Scientist: Our starting design is an antibody Fv, a heavy and a light chain, posed against the TrkA-C domain-containing protein from Thermoanaerobacterium. Residues are numbered straight along each chain, not by an antibody scheme.
Target sequence: MANVDESDDVAKILFEMPVAVGSFVDGKKLKDIEWPHSCLVVGIKRGGKEIIPKGNTKILAGDYIVLLGNEKDVVDIKNNIRKMTEI
Starting heavy and light chains: VH: QVQLQESGPGLVKPSETLSLTCTVSGGSMSNHYWTWIRQPPGKGLEWIGYIFSQAYTNYNPSLKSRVTISVDTSKSQFSLKLSSVTAADTAVYYCATQSYDVKSDDNGFDVWGHGTTVTVSS VL: DIQMTQSPSSVSASVGDRVTITCRASQGIDDNLAWYQQKPGKAPKLLIYAADDLASGVPSRFSGSGSGTDFTLTISSLQPEDFATYYCQQMELTSETFGQGTKVEIK

Predicted starting complex, target first:
């Protein structure tokens, strides 16, 4: 379960991470990926459109993964996500 | 399962702001797309927009310049403001929700409020 | 935006008839399609999600099929309580859209 704090008192930030061709997540379904507990995948941007993320949603090269996390965790989240989205 | 109830004025004057509140009970506000949908008299359903996790909003492009959706978790409520209304904004307004879960396919809008009629008239 | 086109606009049928309603998306949406039933004066009720998954408490005479752009809701044996308007909805893109509705009238 995601550890993003839903309270009004915690600063939250949206950010996007690009998916490289041939990366680990390229062609994988969201439900088959071990996401950091400190973030939520809230969208996938593809070709000027934004896809609602579901378990069966596949990530493709050239996508941007839209993530929501607590501001204090962003550096750690980005580092973990890069391991999966870069070559 | 959560339960939803709309509230707000049933009559709004042209050029003013329509303001509605949806009260959420019977469950947590976490991991849901808190959504507004409307239906003009005798017409179909029109998605207005949603807010997820107090921060992530998406709005119908045709309404986007006039719409704000917000959440107050301390009151278990989310709200709609639609500015500069005209007669075309007369409709039944529904709040609805769908669960977020990246480990499964979602359920669609499985919980709806009862709807509240808003008339825009002089 | 994805445009959702329902067909037919209305249908008049007898109790016991098989009724088929179609929904066409202007671009591929995989199985990200829901069907709703709405009776006069009531909020819509979810019938089908993920194109073919029956929502809790929905009678088995309702079924959904399709993938990509072409989807079908079938009522295998129409009952008097099935008089309603039916809407499809795409849930692929965040700019969600509904079909224009199909009214089912009992003869």
């Amino acid at each position: 379960m995601a550890n993003v704090d839903e309270s009004d008192d915690v600063a939250k930030i949206l950010f996007e991470m690009p998916v490289a061709v041939g990366s680990f997540v390229d062609g994988k379904k969201l439900k088959d990926i071990e996401w950091p507990h400190s973030c939520l995948v809230v969208g996938i941007k593809r070709g000027g459109k934004e896809i609602i993320p579901k378990g069966n949603t596949k990530i493709l090269a050239g996508d941007y993964i839209v993530l929501l996390g607590n501001e204090k965790d962003v550096v750690d989240i980005k580092n973990n996500i890069r391991k999966m989205t870069e070559i | 399962q959560v339960q939803l109830q709309e509230s707000g004025p049933g009559l709004v004057k042209p050029s003013e702001t329509l303001s509605l509140t949806c009260t959420v009970s019977g469950g947590s506000m976490s991991n849901h797309y808190w959504t507004w949908i409307r239906q003009p008299p005798g017409k179909g359903l029109e998605w207005i927009g949603y807010i997820f996790s107090q921060a992530y909003t998406n709005y119908n492009p045709s309404l986007k310049s006039r719409v704000t959706i917000s959440v107050d978790t301390s009151k278990s409520q989310f709200s709609l403001k639609l500015s500069s209304v005209t007669a075309a904004d007369t409709a039944v307004y529904y709040c609805a929700t769908q669960s977020y879960d990246v480990k499964s396919d979602d359920n669609g809008f499985d919980v709806w409020g009862h709807g509240t009629t808003v008339t825009v008239s002089s | 935006d994805i445009q959702m086109t329902q067909s037919p606009s209305s249908v008049s049928a007898s109790v016991g008839d098989r009724v088929t309603i179609t929904c066409r998306a202007s671009q591929g949406i995989d199985d990200n399609l829901a069907w709703y039933q709405q009776k006069p004066g009531k909020a819509p009720k979810l019938l089908i999600y993920a194109a073919d998954d029956l929502a809790s408490g929905v009678p088995s005479r309702f079924s959904g099929s399709g993938s990509g752009t072409d989807f079908t809701l079938t009522i295998s044996s129409l009952q008097p309580e099935d008089f309603a308007t039916y809407y499809c909805q795409q849930m692929e893109l965040t700019s969600e859209t509904f079909g224009q509705g199909t009214k089912v009238e009992i003869k």
How does it sit?

Colleague: Both chains touch the target. Heavy F52 and Y56 lie against a greasy patch, F52 on target L40 and V42, Y56 on L14, V42 and V66, with a hydrogen bond from Y56 to target E50. Heavy S53 and Q54 hydrogen-bond at target E6. Heavy Y100 covers target L40 and V41, and heavy D105 bonds to target N56. The light chain runs along target K49 to K54, pairing backbones at E50 and I52. These structures and outcomes are all computed, not measured, so real binding may turn out differently.

Scientist: Take heavy Q54S/D105Y first. What happens?

Colleague: Predicted binding is weaker, so the starting design stays the incumbent. S54 loses the hydrogen bond to the backbone of target E6, probably because serine is shorter. Y105 keeps its bond to target N56 and adds contact with K31, which evidently doesn't rescue the pair.

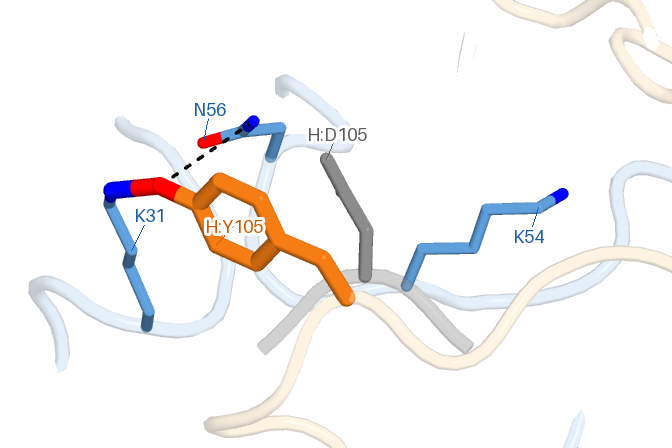
Close-up of heavy D105Y, old side chain gray and new one orange, with target K31, K54 and N56 in blue. Here and below, any dashes link polar atoms that lie close in one sampled model; only those that persist from model to model count as bonds in the text.

Scientist: And heavy N58D/D106V?

Colleague: This mutant is expected to be a weaker binder, and the incumbent holds. N58 only grazes target E50; D58 puts a second negative charge beside it, so repulsion is a likely cost. V106 also gives up the contact D106 had with target K54, so the blame may be shared.

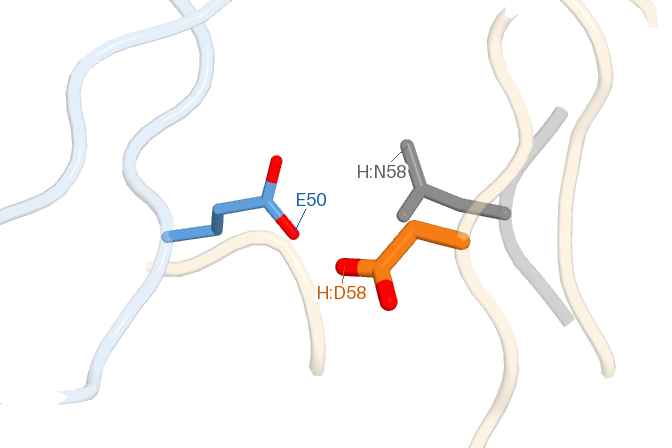
Close-up of heavy N58D with target E50.

Scientist: What if both chains change, heavy S53T with light T94A?

Colleague: Predicted binding is about level, and the incumbent isn't replaced. T53 swaps a hydrogen bond to target E6 for contact with L68. A94 loses its side-chain bond to the backbone of target E50 and its touch on I52, but keeps the backbone pairing with E50, which may be why little is lost.

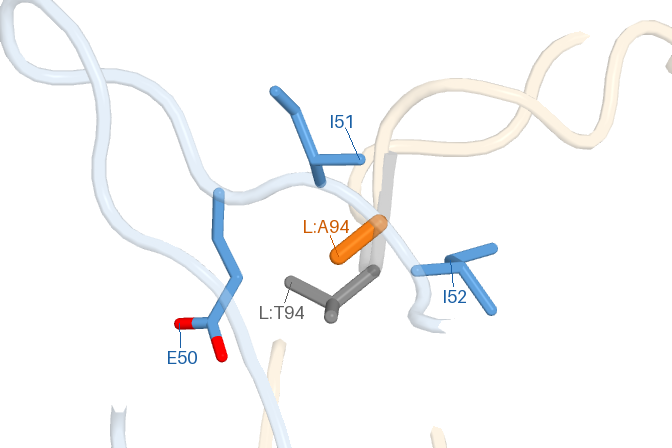
Close-up of light T94A with target E50, I51 and I52.

Scientist: Heavy F52W/D105P with light Q27E: does a bigger ring help?

Colleague: By the model, this mutant is less likely to bind, and it is dropped. W52 keeps target V42 but loses L40, and neighbouring Y100 slips off L40 and V41. The larger ring may simply fit poorly. P105 loses the hydrogen bond to target N56, while E27 gains a salt bridge with K49. The changes can't be separated.

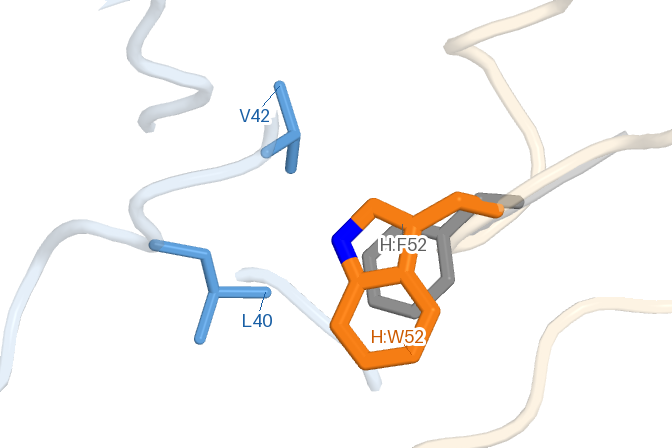
Close-up of heavy F52W with target L40 and V42.

Scientist: Then heavy Y56M with light L93D?

Colleague: Weaker, by prediction, so the incumbent stands. M56 still touches target L14 and V42 but loses V66 and the hydrogen bond to E50, which methionine's side chain is poorly suited to replace. D93 gives up L93's firm contacts with target K49 and I51, so either change could be responsible.

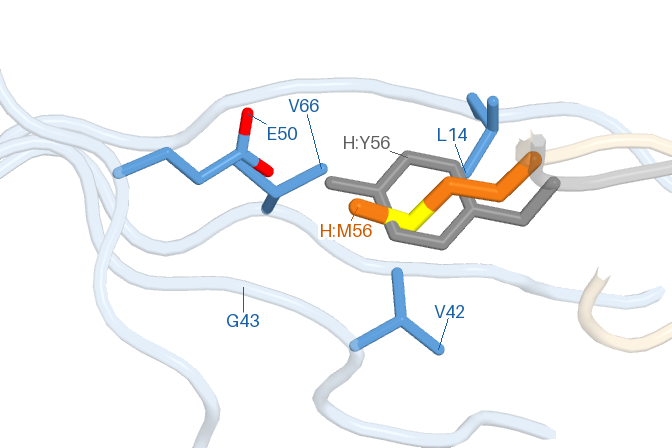
Close-up of heavy Y56M with target L14, V42, G43, E50 and V66.

Scientist: Heavy S53R/Y100V would put a positive charge near E6. Does it pay?

Colleague: Not in the prediction: the mutant is a weaker modelled binder, and the incumbent is kept. R53 does form a salt bridge with target E6 and reaches L40 and L68. V100, however, loses Y100's contacts with L40 and V41 and its bond to the backbone of V41. Losing that aromatic ring may outweigh the new charge pair.

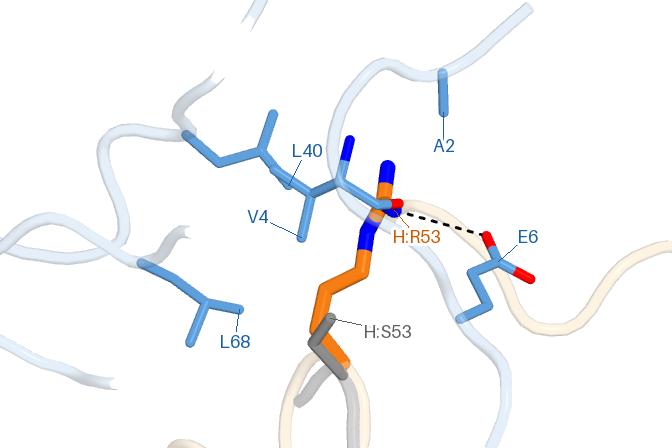
Close-up of heavy S53R with target A2, V4, E6, L40 and L68.

Scientist: How about heavy Q54R/Y56W/S104D?

Colleague: The model expects a weaker binder, so nothing carries forward. R54 trades the bond at target E6 for a salt bridge with D8. W56 keeps L14 and V42 but loses V66 and the hydrogen bond to E50, a plausible cost. D104 preserves the backbone pairing with target G55.

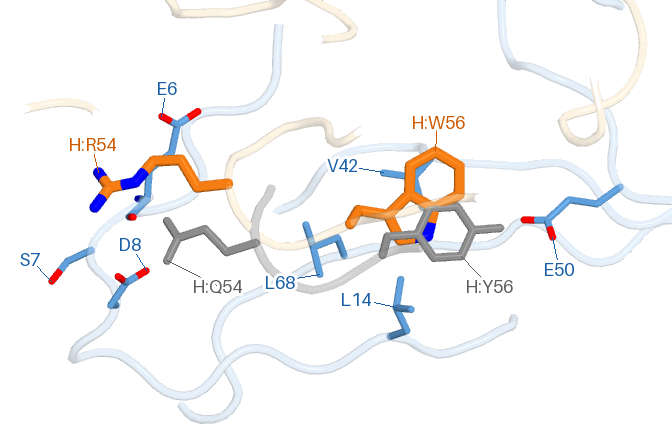
Close-up of heavy Y56W and Q54R with target E6, S7, D8, L14, V42, E50 and L68.

Scientist: Heavy Y33G/Y56F takes away only a hydroxyl at 56, but a whole side chain at 33.

Colleague: Predicted binding is much weaker, and the incumbent remains. F56 keeps target L14, V42 and V66; without the hydroxyl, its bond to E50 is gone. G33 no longer approaches V42, I52 and P53. The light chain also loses contacts, including E92's backbone pairing with target I52. The contacts don't show which change causes so large a drop.

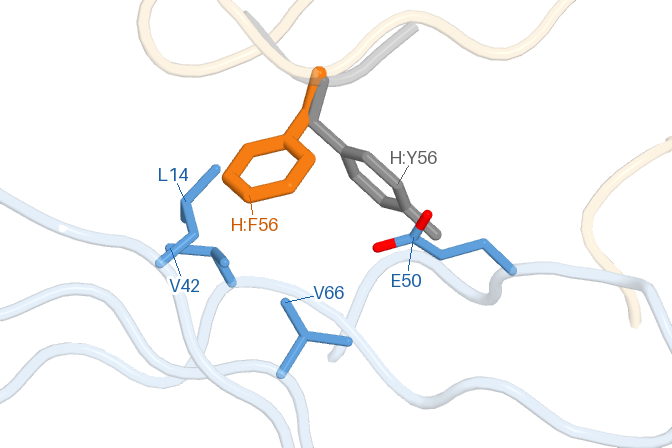
Close-up of heavy Y56F, the old binder laid onto the new pose, with target L14, V42, E50 and V66.

Scientist: Now heavy A55I with light T94V?

Colleague: Predicted binding is stronger, and this mutant becomes the incumbent. A55 had no steady contact; I55 reaches target K12, I13, L14 and L68. V94 keeps the backbone pairing with E50 but loses the side-chain bond there. Hydrogen bonds from S53 and Q54 at target E6 also disappear. Added greasy contact from I55 is the likeliest gain, though the two changes weren't separated.

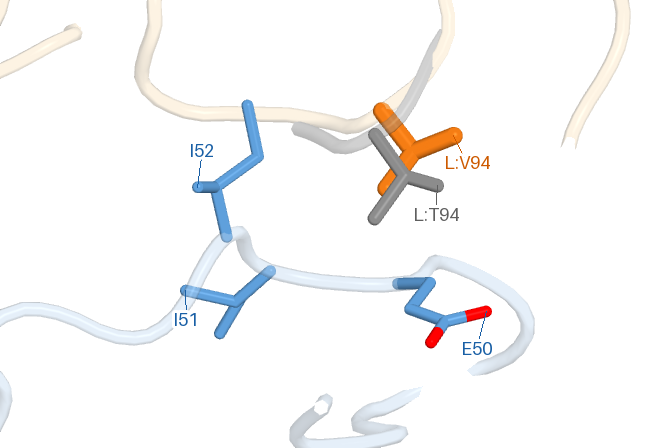
Close-up of light T94V with target E50, I51 and I52.

Scientist: On that background, heavy Y56W/D105S with light E92L?

Colleague: It is expected to be a weaker binder, so the I55/V94 design stays. W56 covers target L14, V42, E50 and V66, yet lacks the hydrogen bond to E50. S105 barely reaches N56, perhaps because it is short. L92 keeps its backbone pairing with I52 and adds I51, so the loss more likely lies in the heavy chain.

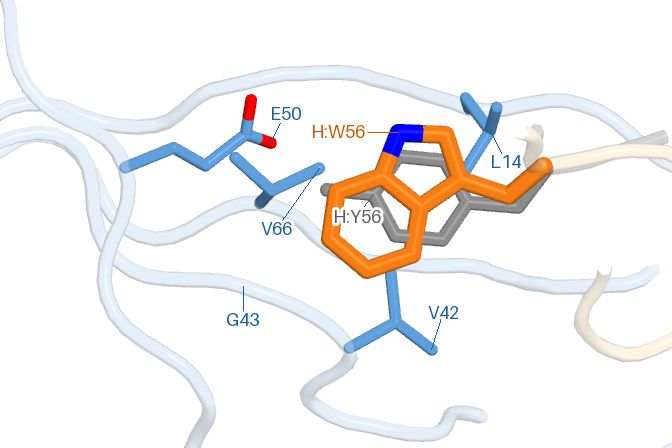
Close-up of heavy Y56W with target L14, V42, G43, E50 and V66.

Scientist: Heavy K103W, plus light Q27D/V94L?

Colleague: By the model, less likely to bind; the incumbent is unchanged. K103 had bonded to the backbones of target K31 and I33. W103 rests on M1 and K31 without those bonds, a plausible weakness. D27 and L94 keep much the same contacts as before, so they explain little.

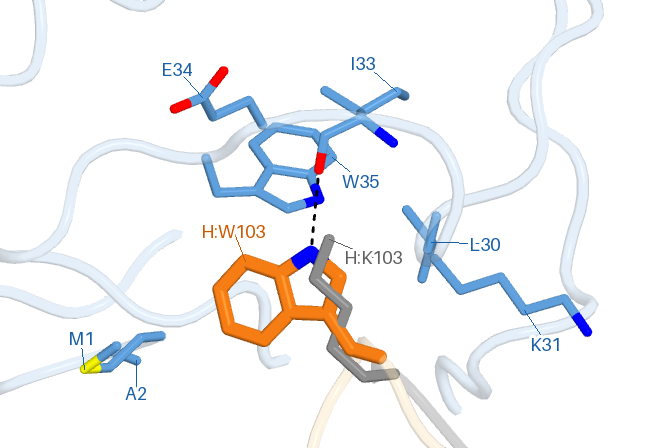
Close-up of heavy K103W with target M1, A2, L30, K31, I33, E34 and W35.

Scientist: Heavy S53K/D101W adds a charge and a large ring. Any better?

Colleague: Roughly equal in predicted binding, so it isn't adopted. K53 gains a salt bridge with target E6. W101 spreads over L30, K31, P53, K54 and G55 and bonds to the backbone of V41. Meanwhile F52 loses L68, V102 loses L30, and N31 loses its backbone bond to D5. Gains and losses may cancel.

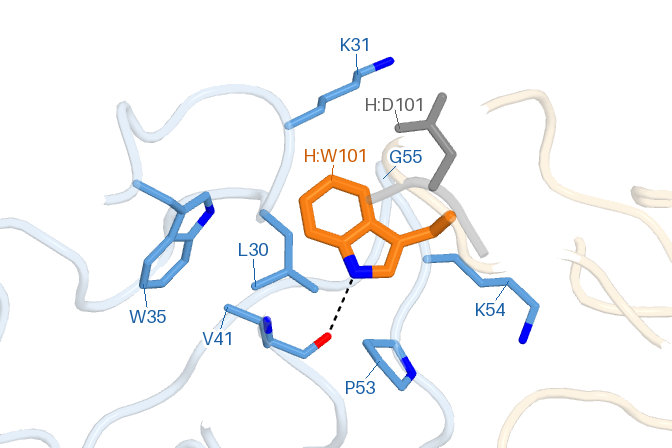
Close-up of heavy D101W with target L30, K31, W35, V41, P53, K54 and G55.

Scientist: And heavy Y56W/D101F?

Colleague: The prediction is weaker binding, and the incumbent survives. W56 keeps the greasy contacts and bonds to the backbone of target V42, but again not to E50, which may matter more. F101 adds contact with K54 and a backbone pairing with G55, without lifting the whole.

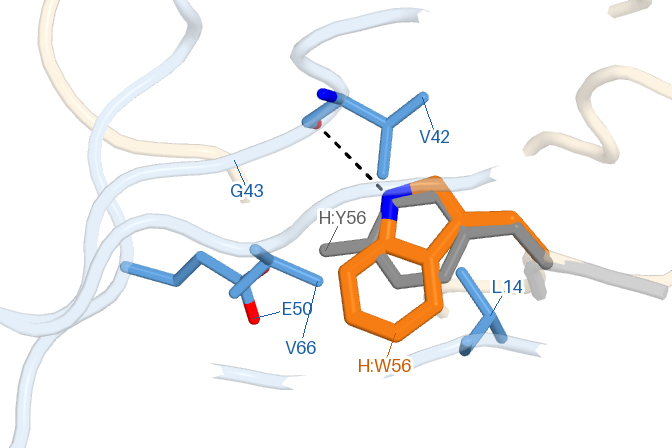
Close-up of heavy Y56W with target L14, V42, G43, E50 and V66.

Scientist: What if heavy Y100G/D101Y/S104R moves the ring one place along?

Colleague: This mutant is a weaker predicted binder and is set aside. Y101 touches target L30, V41, P53, K54 and G55 and bonds to W35. But G100 has no side chain to cover L40 and V41, and R104 loses the pairing with G55. The whole pose shifts, so no single change can be blamed.

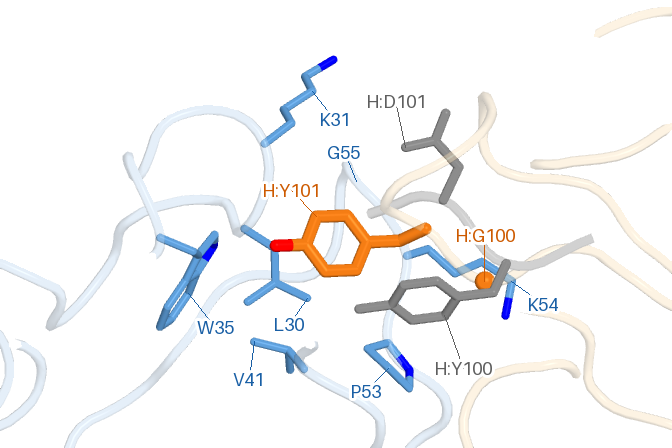
Close-up of heavy D101Y and Y100G with target L30, K31, W35, V41, P53, K54 and G55.

Scientist: Heavy S30I with light E92Q/V94P?

Colleague: Expect a weaker binder, on the model's account; the incumbent stays. P94 touches target I52 but loses the backbone pairing with E50, plausibly because proline's backbone is less able to hydrogen-bond. Q92 keeps its pairing with I52. I30 moves from target D5 to E6.

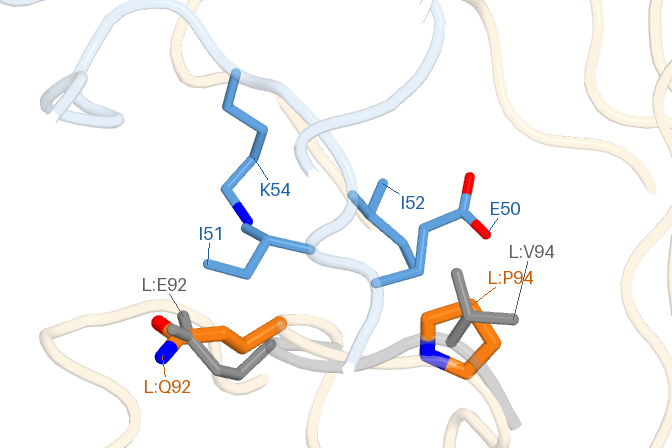
Close-up of light E92Q and V94P with target E50, I51, I52 and K54.

Scientist: Heavy K103Y with light M91D?

Colleague: Predicted binding is stronger, and this mutant becomes the new incumbent. Y103 rests on target K31 and W35 and bonds to the backbone of W35. D91 keeps M91's backbone bond to K54 and adds a salt bridge with it. Opposite charges suit that spot, though Y103 may contribute just as much.

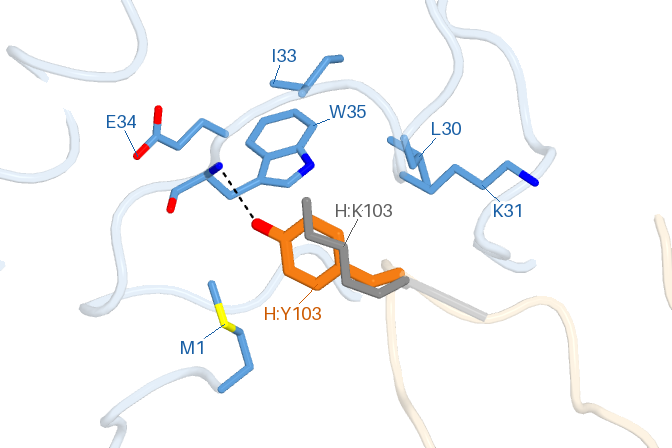
Close-up of heavy K103Y with target M1, L30, K31, I33, E34 and W35.

Scientist: With those in place, heavy Q54Y and light V94N?

Colleague: The mutant is less likely to bind, by the model, and isn't kept. Q54 now bonds to target D8 and K12; Y54 only rests on E6 and K12, so lost polar contact may be the cost. N94 keeps the backbone pairing with E50 but loses I52.

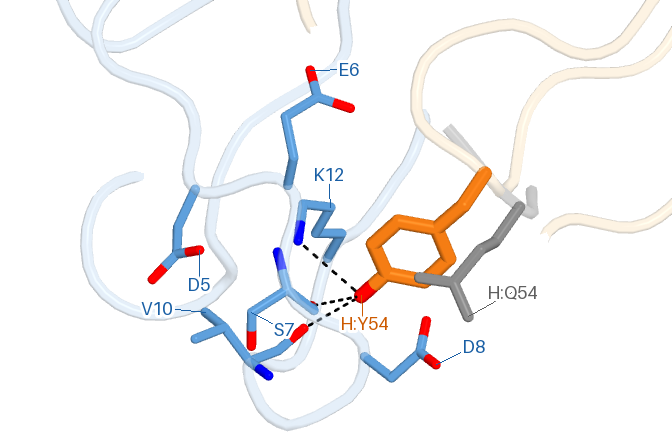
Close-up of heavy Q54Y with target D5, E6, S7, D8, V10 and K12.

Scientist: Heavy V102Q/N107G with light E96Q?

Colleague: It is expected to be a stronger binder, and it takes over as the incumbent. V102 touched only target L30; Q102 reaches W35 and L40 and bonds to the backbone of V41. That added polar contact is a reasonable explanation, but not an isolated one. G107 gives up contact with K54, and Q96 still rests on I52.

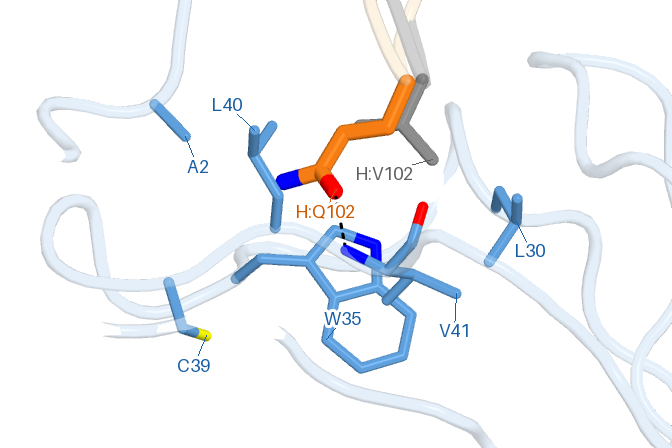
Close-up of heavy V102Q with target A2, L30, W35, C39, L40 and V41.

Scientist: So which design finishes on top?

Colleague: That one, carrying heavy A55I/K103Y/V102Q/N107G and light T94V/M91D/E96Q. Its predicted binding is far stronger than the starting design's.
Final heavy and light chains: VH: QVQLQESGPGLVKPSETLSLTCTVSGGSMSNHYWTWIRQPPGKGLEWIGYIFSQIYTNYNPSLKSRVTISVDTSKSQFSLKLSSVTAADTAVYYCATQSYDQYSDDGGFDVWGHGTTVTVSS VL: DIQMTQSPSSVSASVGDRVTITCRASQGIDDNLAWYQQKPGKAPKLLIYAADDLASGVPSRFSGSGSGTDFTLTISSLQPEDFATYYCQQDELVSQTFGQGTKVEIK

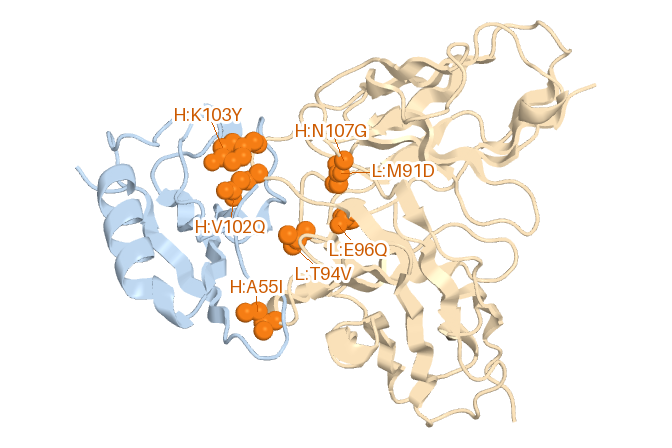
The whole final complex, target pale blue and binder pale orange, with the side chains that differ from the start as orange spheres.

Scientist: What does this target want from a binder, then?

Colleague: The predictions favor an aromatic, greasy core with polar groups at its edges. On the heavy chain, keep Y56: methionine, phenylalanine and tryptophan all lose its bond to target E50, and every mutant carrying one is predicted weaker, though always alongside other changes. Y100 looks similarly valuable over L40 and V41. F52 suits L40 and V42, and I55 fills the space by L14 and L68.

At heavy 103, tyrosine appears in a stronger predicted binder and tryptophan in a weaker one, so size alone isn't the answer. Q102 adds a bond to the V41 backbone. Keep Q54 and D105, since every replacement tried there comes with a weaker prediction. Position 53 seems more tolerant: threonine and lysine each appear in mutants that hold level.

On the light chain, an acid at 91 suits target K54. At 94, keep the backbone pairing with E50 and avoid proline; valine does well in company. Avoid an acid at heavy 58, facing E50, and be wary of one at light 93, beside I51. Most of these changes were tried in combination, so treat them as leanings, not proofs.